# Designing a minibinder against a blue copper protein

The target is a blue (type 1) copper domain-containing protein from an unclassified Mesorhizobium, possibly just one domain of it: MSNTVTVEIRNFAFHPARAEINPGDKVIWRNHDHMGHSALRQREPLFDTGVLLSGESSLPITFDAESDNEGFEYFCEPHPQMKGTVVSKSDK

The starting design is a 74-residue minibinder: MNARPLVYLREEIRGKVLHYFLFEFDNGEFWLLEYSEDRDVAKFGEIPREEARRFLEFPEPELEVFVDYRYLLQ

Co-folded model of the target and the binder:
């Protein structure tokens, strides 16, 4: 059974900034700020939540592939200085 | 109850446009209208004063200010 991990967007930052999941897990981003934010990755695996208005959550995004220790980096498109990482690794 | 517009902010990223209208109500509350053009979705709600001040100081490429907010800070 896969798990769903929520990344909270607050004060122009992703929490956790480094989300650790297992392959097959889903991630949801939830925006608590009163300004639009997104999670966008422009390299494989590609994903884009679109801009989330205040109080909105993204659709779940499934991560089937494993990452290396550097993870799948992403950023907030309206605010490119806001960066996060999804680390997808099998846990034994 | 009356509202005074304070700030309008327009952001456009890859052709998708977001509008933010900040209002001050005469009871001292701040309310923000967020409008997403491409989704045709609007959200309107009260925000804390500290968040409202952020709009006046936020470095955005297309920020427009309807009112000189400096006199409001006295």
């Amino acid at each position: 059974m896969s798990n769903t991990v929520t990344v909270e967007i607050r004060n122009f930052a992703f929490h956790p900034a480094r989300a650790e999941i297992n392959p097959g897990d889903k991630v949801i981003w939830r925006n608590h700020d009163h300004m639009g934010h997104s999670a966008l990755r422009q390299r494989e695996p590609l994903f884009d939540t679109g801009v989330l208005l205040s109080g909105e959550s993204s659709l779940p995004i499934t991560f089937d592939a494993e990452s290396d220790n550097e993870g799948f980096e992403y950023f907030c498109e309206p605010h490119p200085q806001m960066k996060g990482t999804v680390v997808s690794k099998s846990d034994k | 109850m009356n509202a005074r517009p304070l700030v309008y902010l327009r952001e456009e990223i890859r052709g998708k446009v977001l509008h933010y209208f900040l209002f001050e109500f005469d009871n001292g509350e701040f309310w923000l209208l967020e409008y997403s053009e491409d989704r045709d979705v609007a959200k309107f709600g009260e925000i804390p004063r500290e968040e409202a001040r952020r709009f006046l100081e936020f470095p955005e490429p297309e920020l427009e200010v309807f009112v000189d907010y400096r006199y409001l800070l006295q």

The site is made of target loops. It offers nonpolar side chains in F12, M35, V51, L53 and P78, histidines in H34 and H79, and acids in D33, D48, E56 and E77. The binder faces it with four strands, their connecting loops and helix 1.

All structures and binding effects described here are inferred by computation, and none has been observed experimentally. Each step edits the working design, meaning the best design so far, and is compared with it. Edits always refer to binder residues.

## Helix 1 and the end of strand 4

Step 1 is F58N. In helix 1, the binder's phenylalanine rests against target F12 and M35. Predicted binding is essentially unchanged, and the working design stays as it is. The asparagine makes no lasting contact with the target, which suggests that the ring contributes little in this pose.

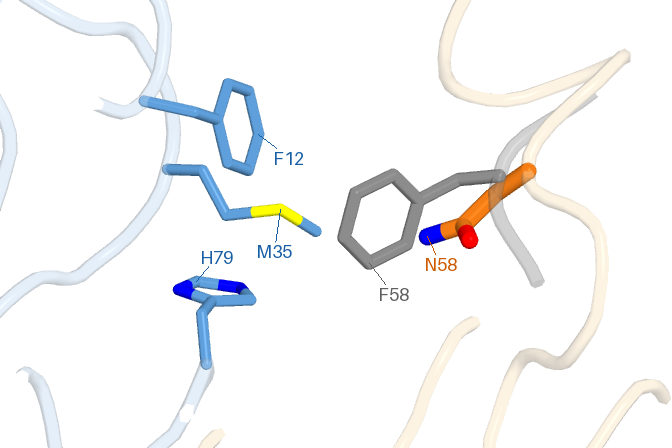
F58N with target F12, M35 and H79; in the close-ups, the old side chain is gray, the new one orange and target residues blue. Dashes in these pictures mark polar contacts in a single prediction; the text counts only contacts that most of the models share.

Step 2, E46D, shortens a strand 4 glutamate that only grazes target H34. Predicted affinity stays about level, and the edit is not kept. Aspartate grazes H34 too, while binder F58 loses touch with target F12. The length of an acid seems to matter little this far out on the rim.

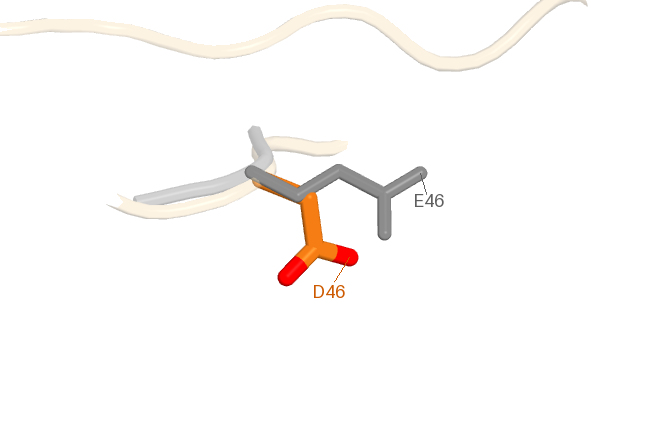
E46D, with no target residue near enough to draw.

Step 3 replaces the same glutamate, and its faint contact with target H34, through E46P. The result is a better predicted binder and becomes the working design. Proline has no steady contact of its own, but its neighbors adjust. Binder E11 now meets target H79, and binder K43 trades contacts with target L53 and E56 for a hydrogen bond to the S54 backbone. Binder F58 again leaves target F12. Because proline restricts the backbone, it may help by holding the end of the strand in a favorable shape.

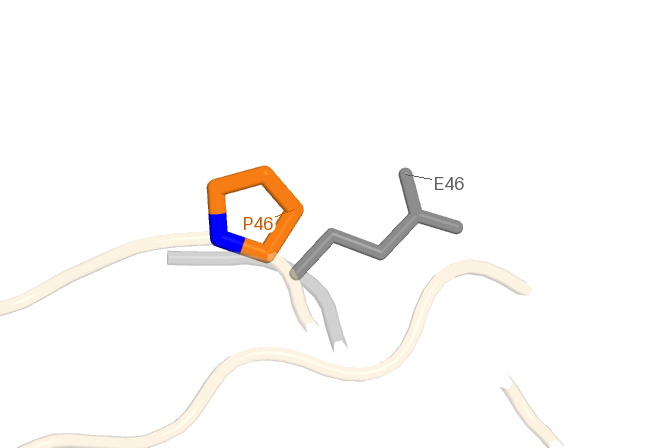
E46P, with no target residue within drawing range.

In step 4, P46R puts a long, positive side chain in place of that proline, which stands clear of the target. Predicted affinity falls, so proline stays. Arginine finds no partner either. Binder K43 returns to target L53, while binder E11 leaves target H79 and binder E34 leaves L53. This is consistent with an indirect role for the proline.

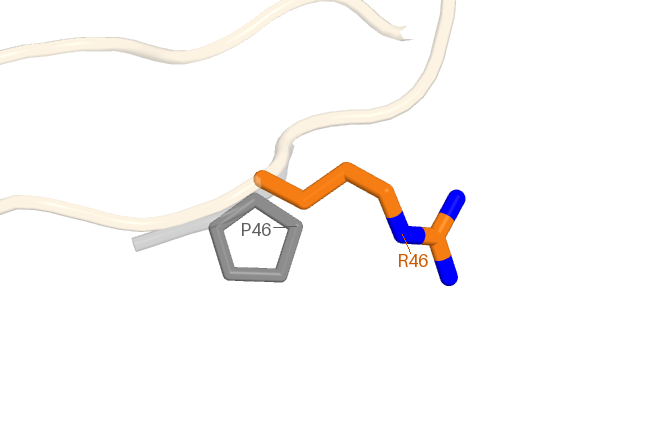
P46R, where no target residue lies close enough to be shown.

## Charged side chains along the sheet

Step 5 is R14Y. This loop arginine forms salt bridges with target D48 and E77 and also lies against E77. The variant is a far poorer predicted binder and is dropped. Tyrosine still touches E77 but has no positive charge to offer. Binder K16 takes over the salt bridges, apparently without making up the loss. The acidic patch probably favors the placement of R14 and its broad guanidinium group over a neighboring lysine.

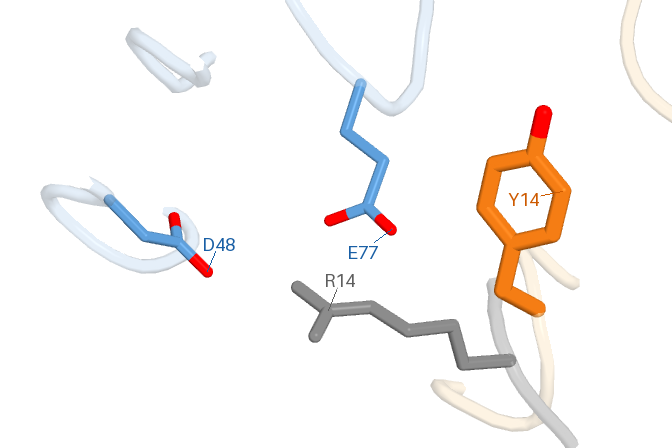
R14Y beside target D48 and E77.

Step 6, E34N, alters a strand 3 glutamate that touches target L53 and hydrogen bonds to both the side chain and backbone of S54. It underperforms in silico, and E34 is retained. Asparagine only brushes target H34, and the pose shifts. Among other changes, binder E11, L18 and F58 lose target H79, V51 and M35, respectively, and binder E51 comes near the like charge of target D33. The shorter, neutral side chain likely cannot reach and hold S54 as glutamate does.

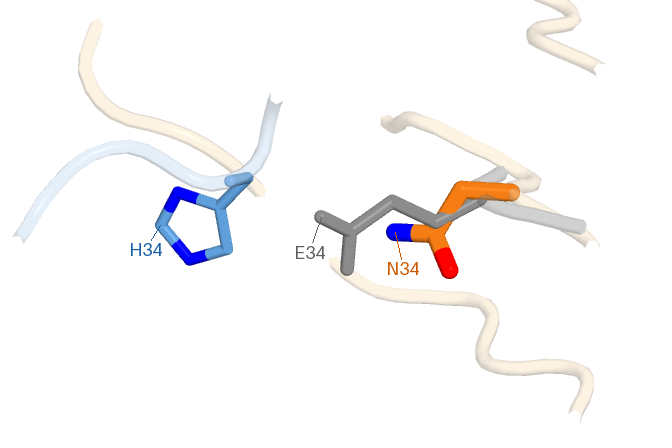
E34N with target H34, the old binder overlaid on the new pose.

Step 7 tries P46K, again replacing the proline that has no steady target contact. Predicted binding is reduced, and the edit is set aside. Lysine skims target H34, and binder K43 regains target L53 and E56. As with arginine, the contacts of binder E11 with target H79 and binder E34 with L53 disappear. Proline is preferred over every acidic or basic residue tried here, which points to backbone shape more than charge.

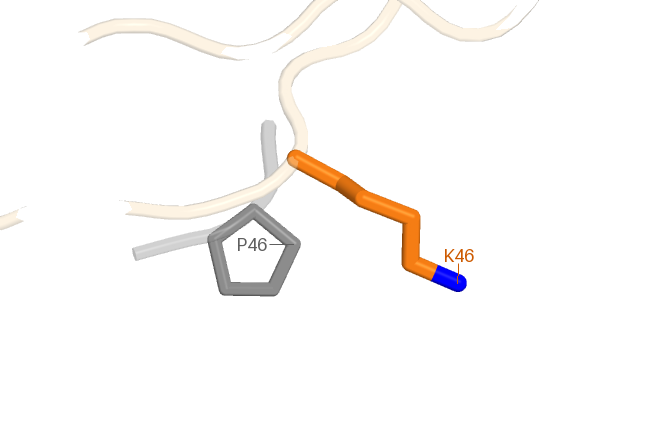
P46K, with no target residue close enough to appear.

## Around target H34, M35 and G36

Step 8 is F55H, at a helix 1 phenylalanine that sits against target M35. Predicted affinity is lower, so F55 remains. Histidine keeps the M35 contact and even adds a hydrogen bond to the backbone of target H34, while binder K43 picks up target L53. Methionine probably prefers the larger, nonpolar ring. A new hydrogen bond need not repay the cost of taking a polar group out of water.

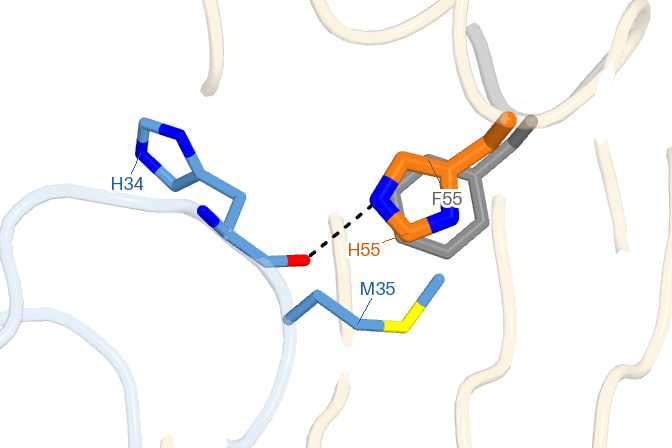
F55H next to target H34 and M35.

Step 9, Y20S, trims a strand 2 tyrosine that lies against target M35 and hydrogen bonds to the backbone of G36. Predicted affinity falls sharply, and the edit is discarded. The complex can no longer be modelled with confidence, so no new contacts can be assigned. Serine keeps a hydroxyl, but presumably lacks both the reach to G36 and the surface to cover M35.

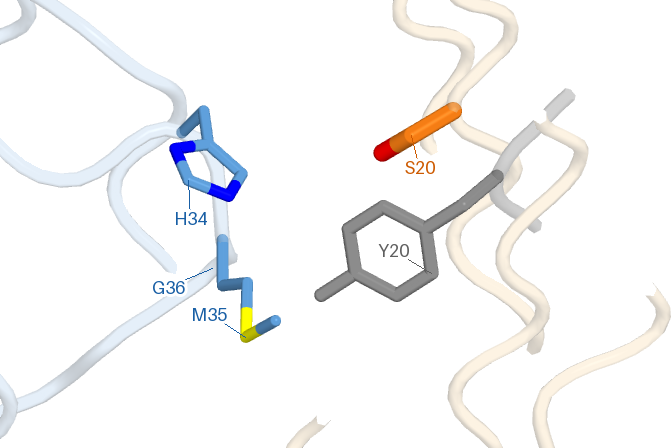
Y20S with target H34, M35 and G36.

Step 10 reverses a charge in helix 1 with R54E. The arginine makes only glancing contact with target N11 and F12. This variant is a poorer predicted binder and is not carried forward. Glutamate holds no contact with the target. Binder E51 gains a hydrogen bond to target H34, but binder R14 loses its salt bridge to target D48. Extra negative charge may be unwelcome near an acidic site, though the local contacts do not settle the cause.

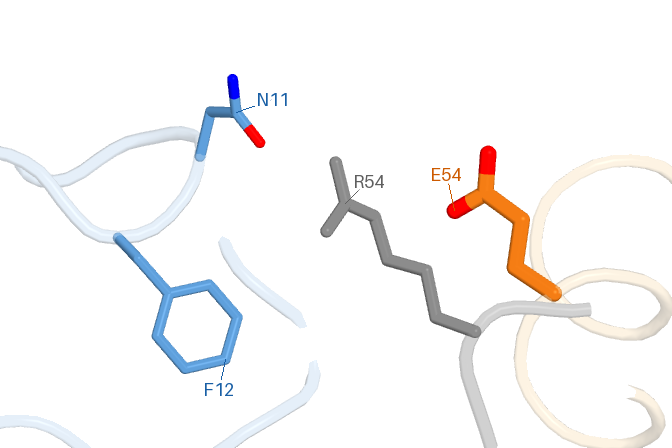
R54E near target N11 and F12.

Step 11 combines Y20M/E51S. The tyrosine contacts target M35 and the G36 backbone, while the helix 1 glutamate just brushes target H34. Predicted binding is greatly reduced, and neither edit is kept. No reliable pose emerges. Methionine is nonpolar but cannot supply tyrosine's hydrogen bond, so position 20 is the likelier cause given step 9. The effect of E51S cannot be separated from it, however.

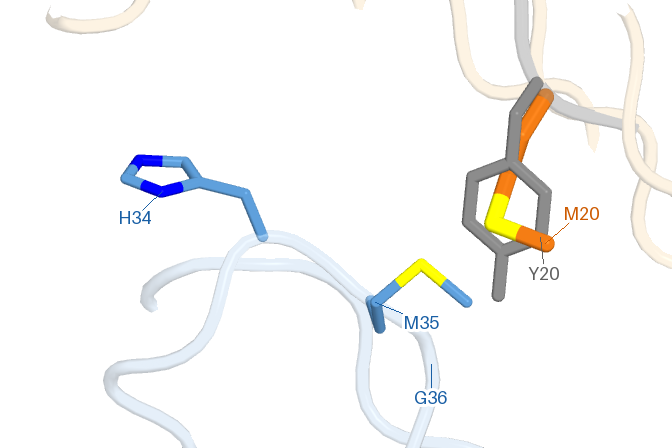
Y20M with target H34, M35 and G36.

Step 12 pairs E11L/G45S. In strand 1, the glutamate touches and hydrogen bonds to target H79; in strand 4, the glycine has no steady contact. The pair outperforms the working design in silico, and both edits are carried forward. Leucine lightly touches target M35, and serine lightly touches H34. Binder S36 and R39 settle against target L53, while binder E51 approaches the like-charged target D33. Binder L18 and R39 lose their contacts with target V51, and binder E34 loses its bond to the S54 side chain. Removing an acid near a nonpolar patch could help, as could stiffening a strand by replacing glycine, but neither edit can be credited alone.

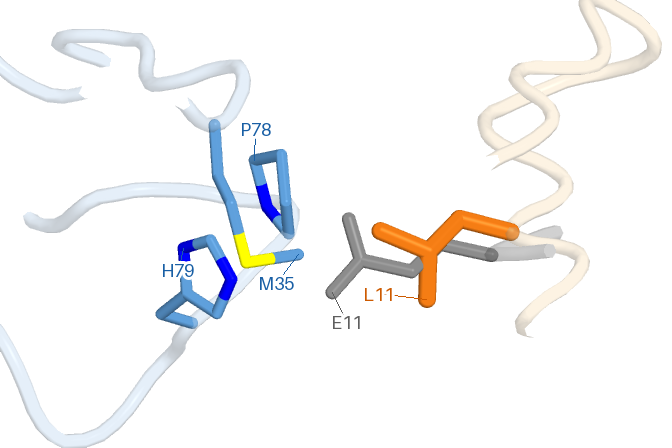
E11L with target M35, P78 and H79.

Step 13, Y20Q, returns to the tyrosine that spans target M35 and the G36 backbone. Predicted affinity is much lower, and tyrosine stays. Once more the pose is too uncertain to interpret. Glutamine can donate a hydrogen bond but has no ring. Taken together, the serine, methionine and glutamine variants suggest that this position needs an aromatic surface and a well-placed hydroxyl in the same side chain.

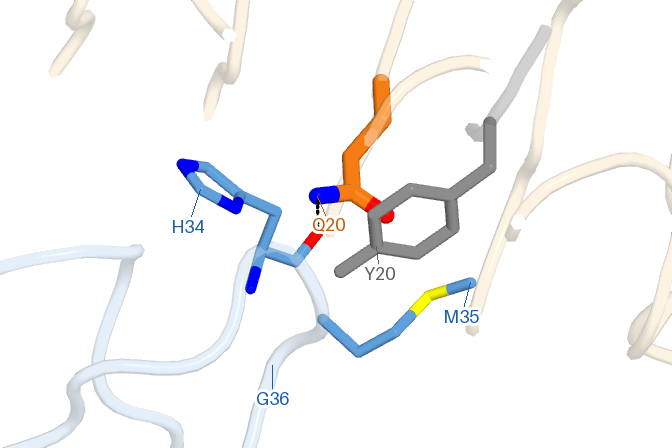
Y20Q alongside target H34, M35 and G36.

Step 14 is I47Q, in the loop after strand 4, where isoleucine leans on target H34. It underperforms by a wide margin in silico and is rejected. Glutamine still reaches H34. Elsewhere, binder S36 and R39 leave target L53, binder L11 and L18 gain target P78 and V51, and binder K43 moves its hydrogen bond from the S54 side chain to the backbone. These exchanges do not readily explain so large a loss. The branched, nonpolar isoleucine may fit the histidine ring better or support the binder's own fold.

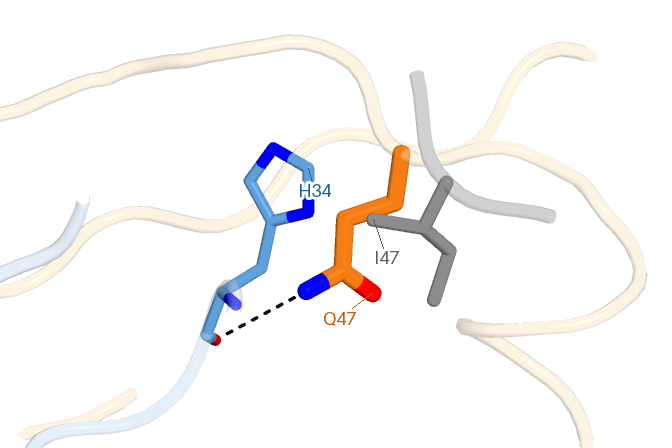
I47Q against target H34.

## The rim at target L53 to E56 and F12

Step 15, R39K, exchanges one positive residue for another. The loop arginine touches target L53 and forms a salt bridge with E56. Predicted affinity falls, and R39 is kept. Lysine makes the same contacts, so they offer no explanation. Arginine's flat, wider head may simply pair with a carboxylate more effectively.

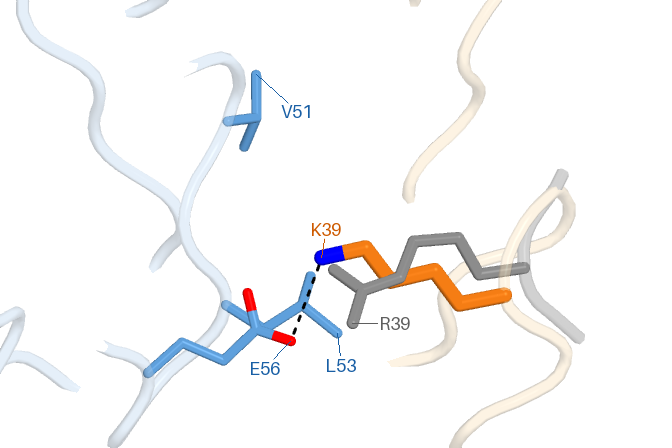
R39K with target V51, L53 and E56.

Step 16 makes the edits K43T/R54L. The strand 4 lysine hydrogen bonds to target S54, and the helix 1 arginine now rests against target F12. The design is a much poorer predicted binder, and both edits are dropped. Neither replacement keeps a steady contact, although binder R39 regains a hydrogen bond to the backbone of target V51. Lost reach and lost positive charge are plausible causes. Step 10 also favored arginine at position 54, but the share of each edit here is unknown.

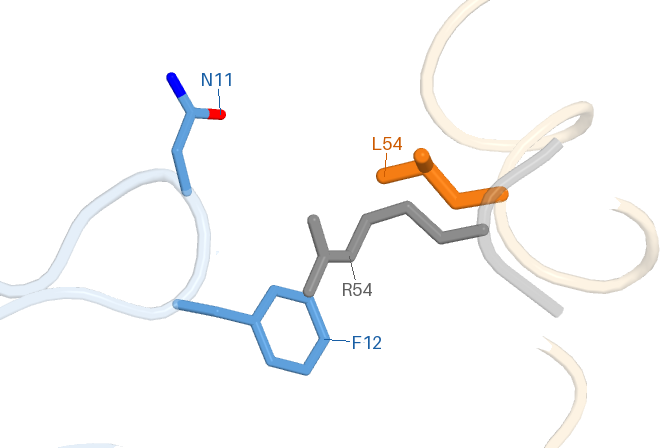
R54L near target N11 and F12.

## Helix 1 facing target M35 and H79

Step 17 is P59N, at a helix 1 proline with no steady target contact. Predicted affinity rises greatly, and this becomes the working design. Asparagine lies against target M35 and hydrogen bonds to H79. The pose also adjusts: binder E51 meets target F12 and D33, and binder L18 meets target L53, while binder R14 lies less closely against target E77 but keeps the salt bridge. The gain likely reflects the new polar contact together with a freer helix backbone, since proline cannot donate a backbone hydrogen bond. Compare position 46, where proline is favored: its value depends on the local structure.

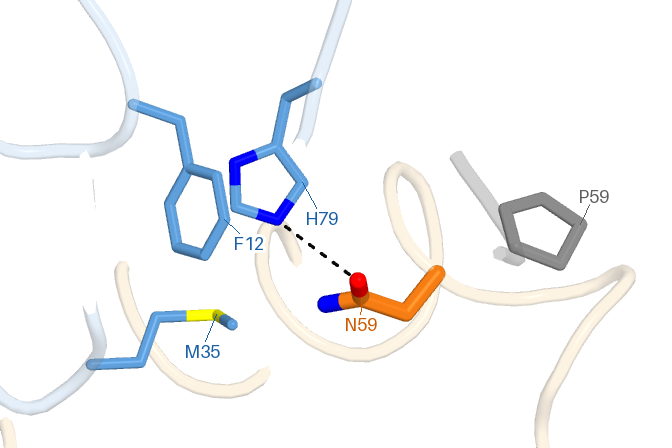
P59N with target F12, M35 and H79, the old binder overlaid on the new pose.

Step 18 is F58L. In the current pose, the phenylalanine touches target F12, H79, Q81 and M82. Predicted binding is about the same, so the working design stands. Leucine keeps F12, H79 and Q81 but misses M82, and binder N59 loses its contact with target M35. As in step 1, the ring appears dispensable, even though it now touches more of the target.

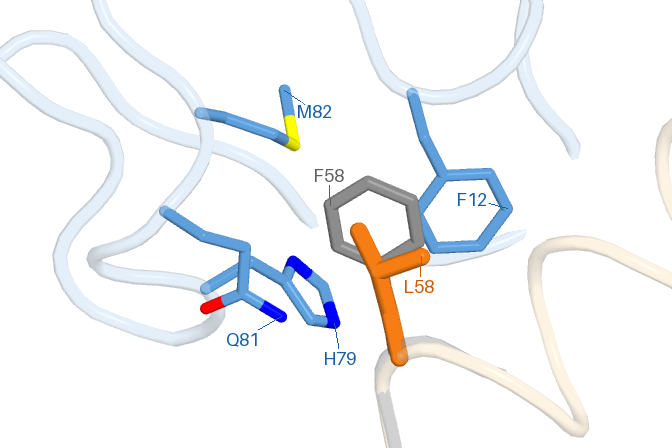
F58L among target F12, H79, Q81 and M82.

## What this target wants from a binder

The best design overall comes from step 17 and carries E11L/G45S/E46P/P59N. It is a far better predicted binder than the start, and its interface is modelled with confidence.

Its sequence is: MNARPLVYLRLEIRGKVLHYFLFEFDNGEFWLLEYSEDRDVAKFSPIPREEARRFLEFNEPELEVFVDYRYLLQ

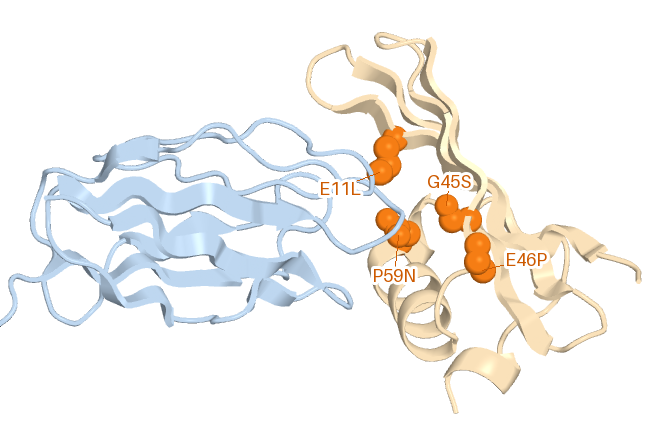
The whole final complex, with the target pale blue, the binder pale orange and side chains that differ from the start as orange spheres.

At the center, the predictions favor close coverage of target H34 and M35. Binder Y20 supplies a ring for M35 and a hydroxyl for the G36 backbone, and every variant lacking it loses a dependable pose. Nonpolar I47 and F55 are preferred over the polar replacements tried. Beside them, asparagine at binder position 59 reaches target H79 and brings the largest predicted gain.

Around that center, the predictions favor long, charged binder side chains: R14 for target D48 and E77, R39 for target E56, E34 for the backbone of target S54, and R54 beside target F12. Proline is favored at binder position 46, probably for its shape, while L11 and S45 are supported only as a pair. Position 58 tolerates the substitutions tried. Binder I13, L18, L32 and E51 also line the interface but are never edited alone.

The predictions argue against removing the tyrosine, making the nonpolar contacts polar, replacing the interface arginines, shortening E34 to asparagine, or leaving proline at position 59. Keeping a contact is no guarantee either: I47Q and R39K preserve theirs and still lower predicted affinity.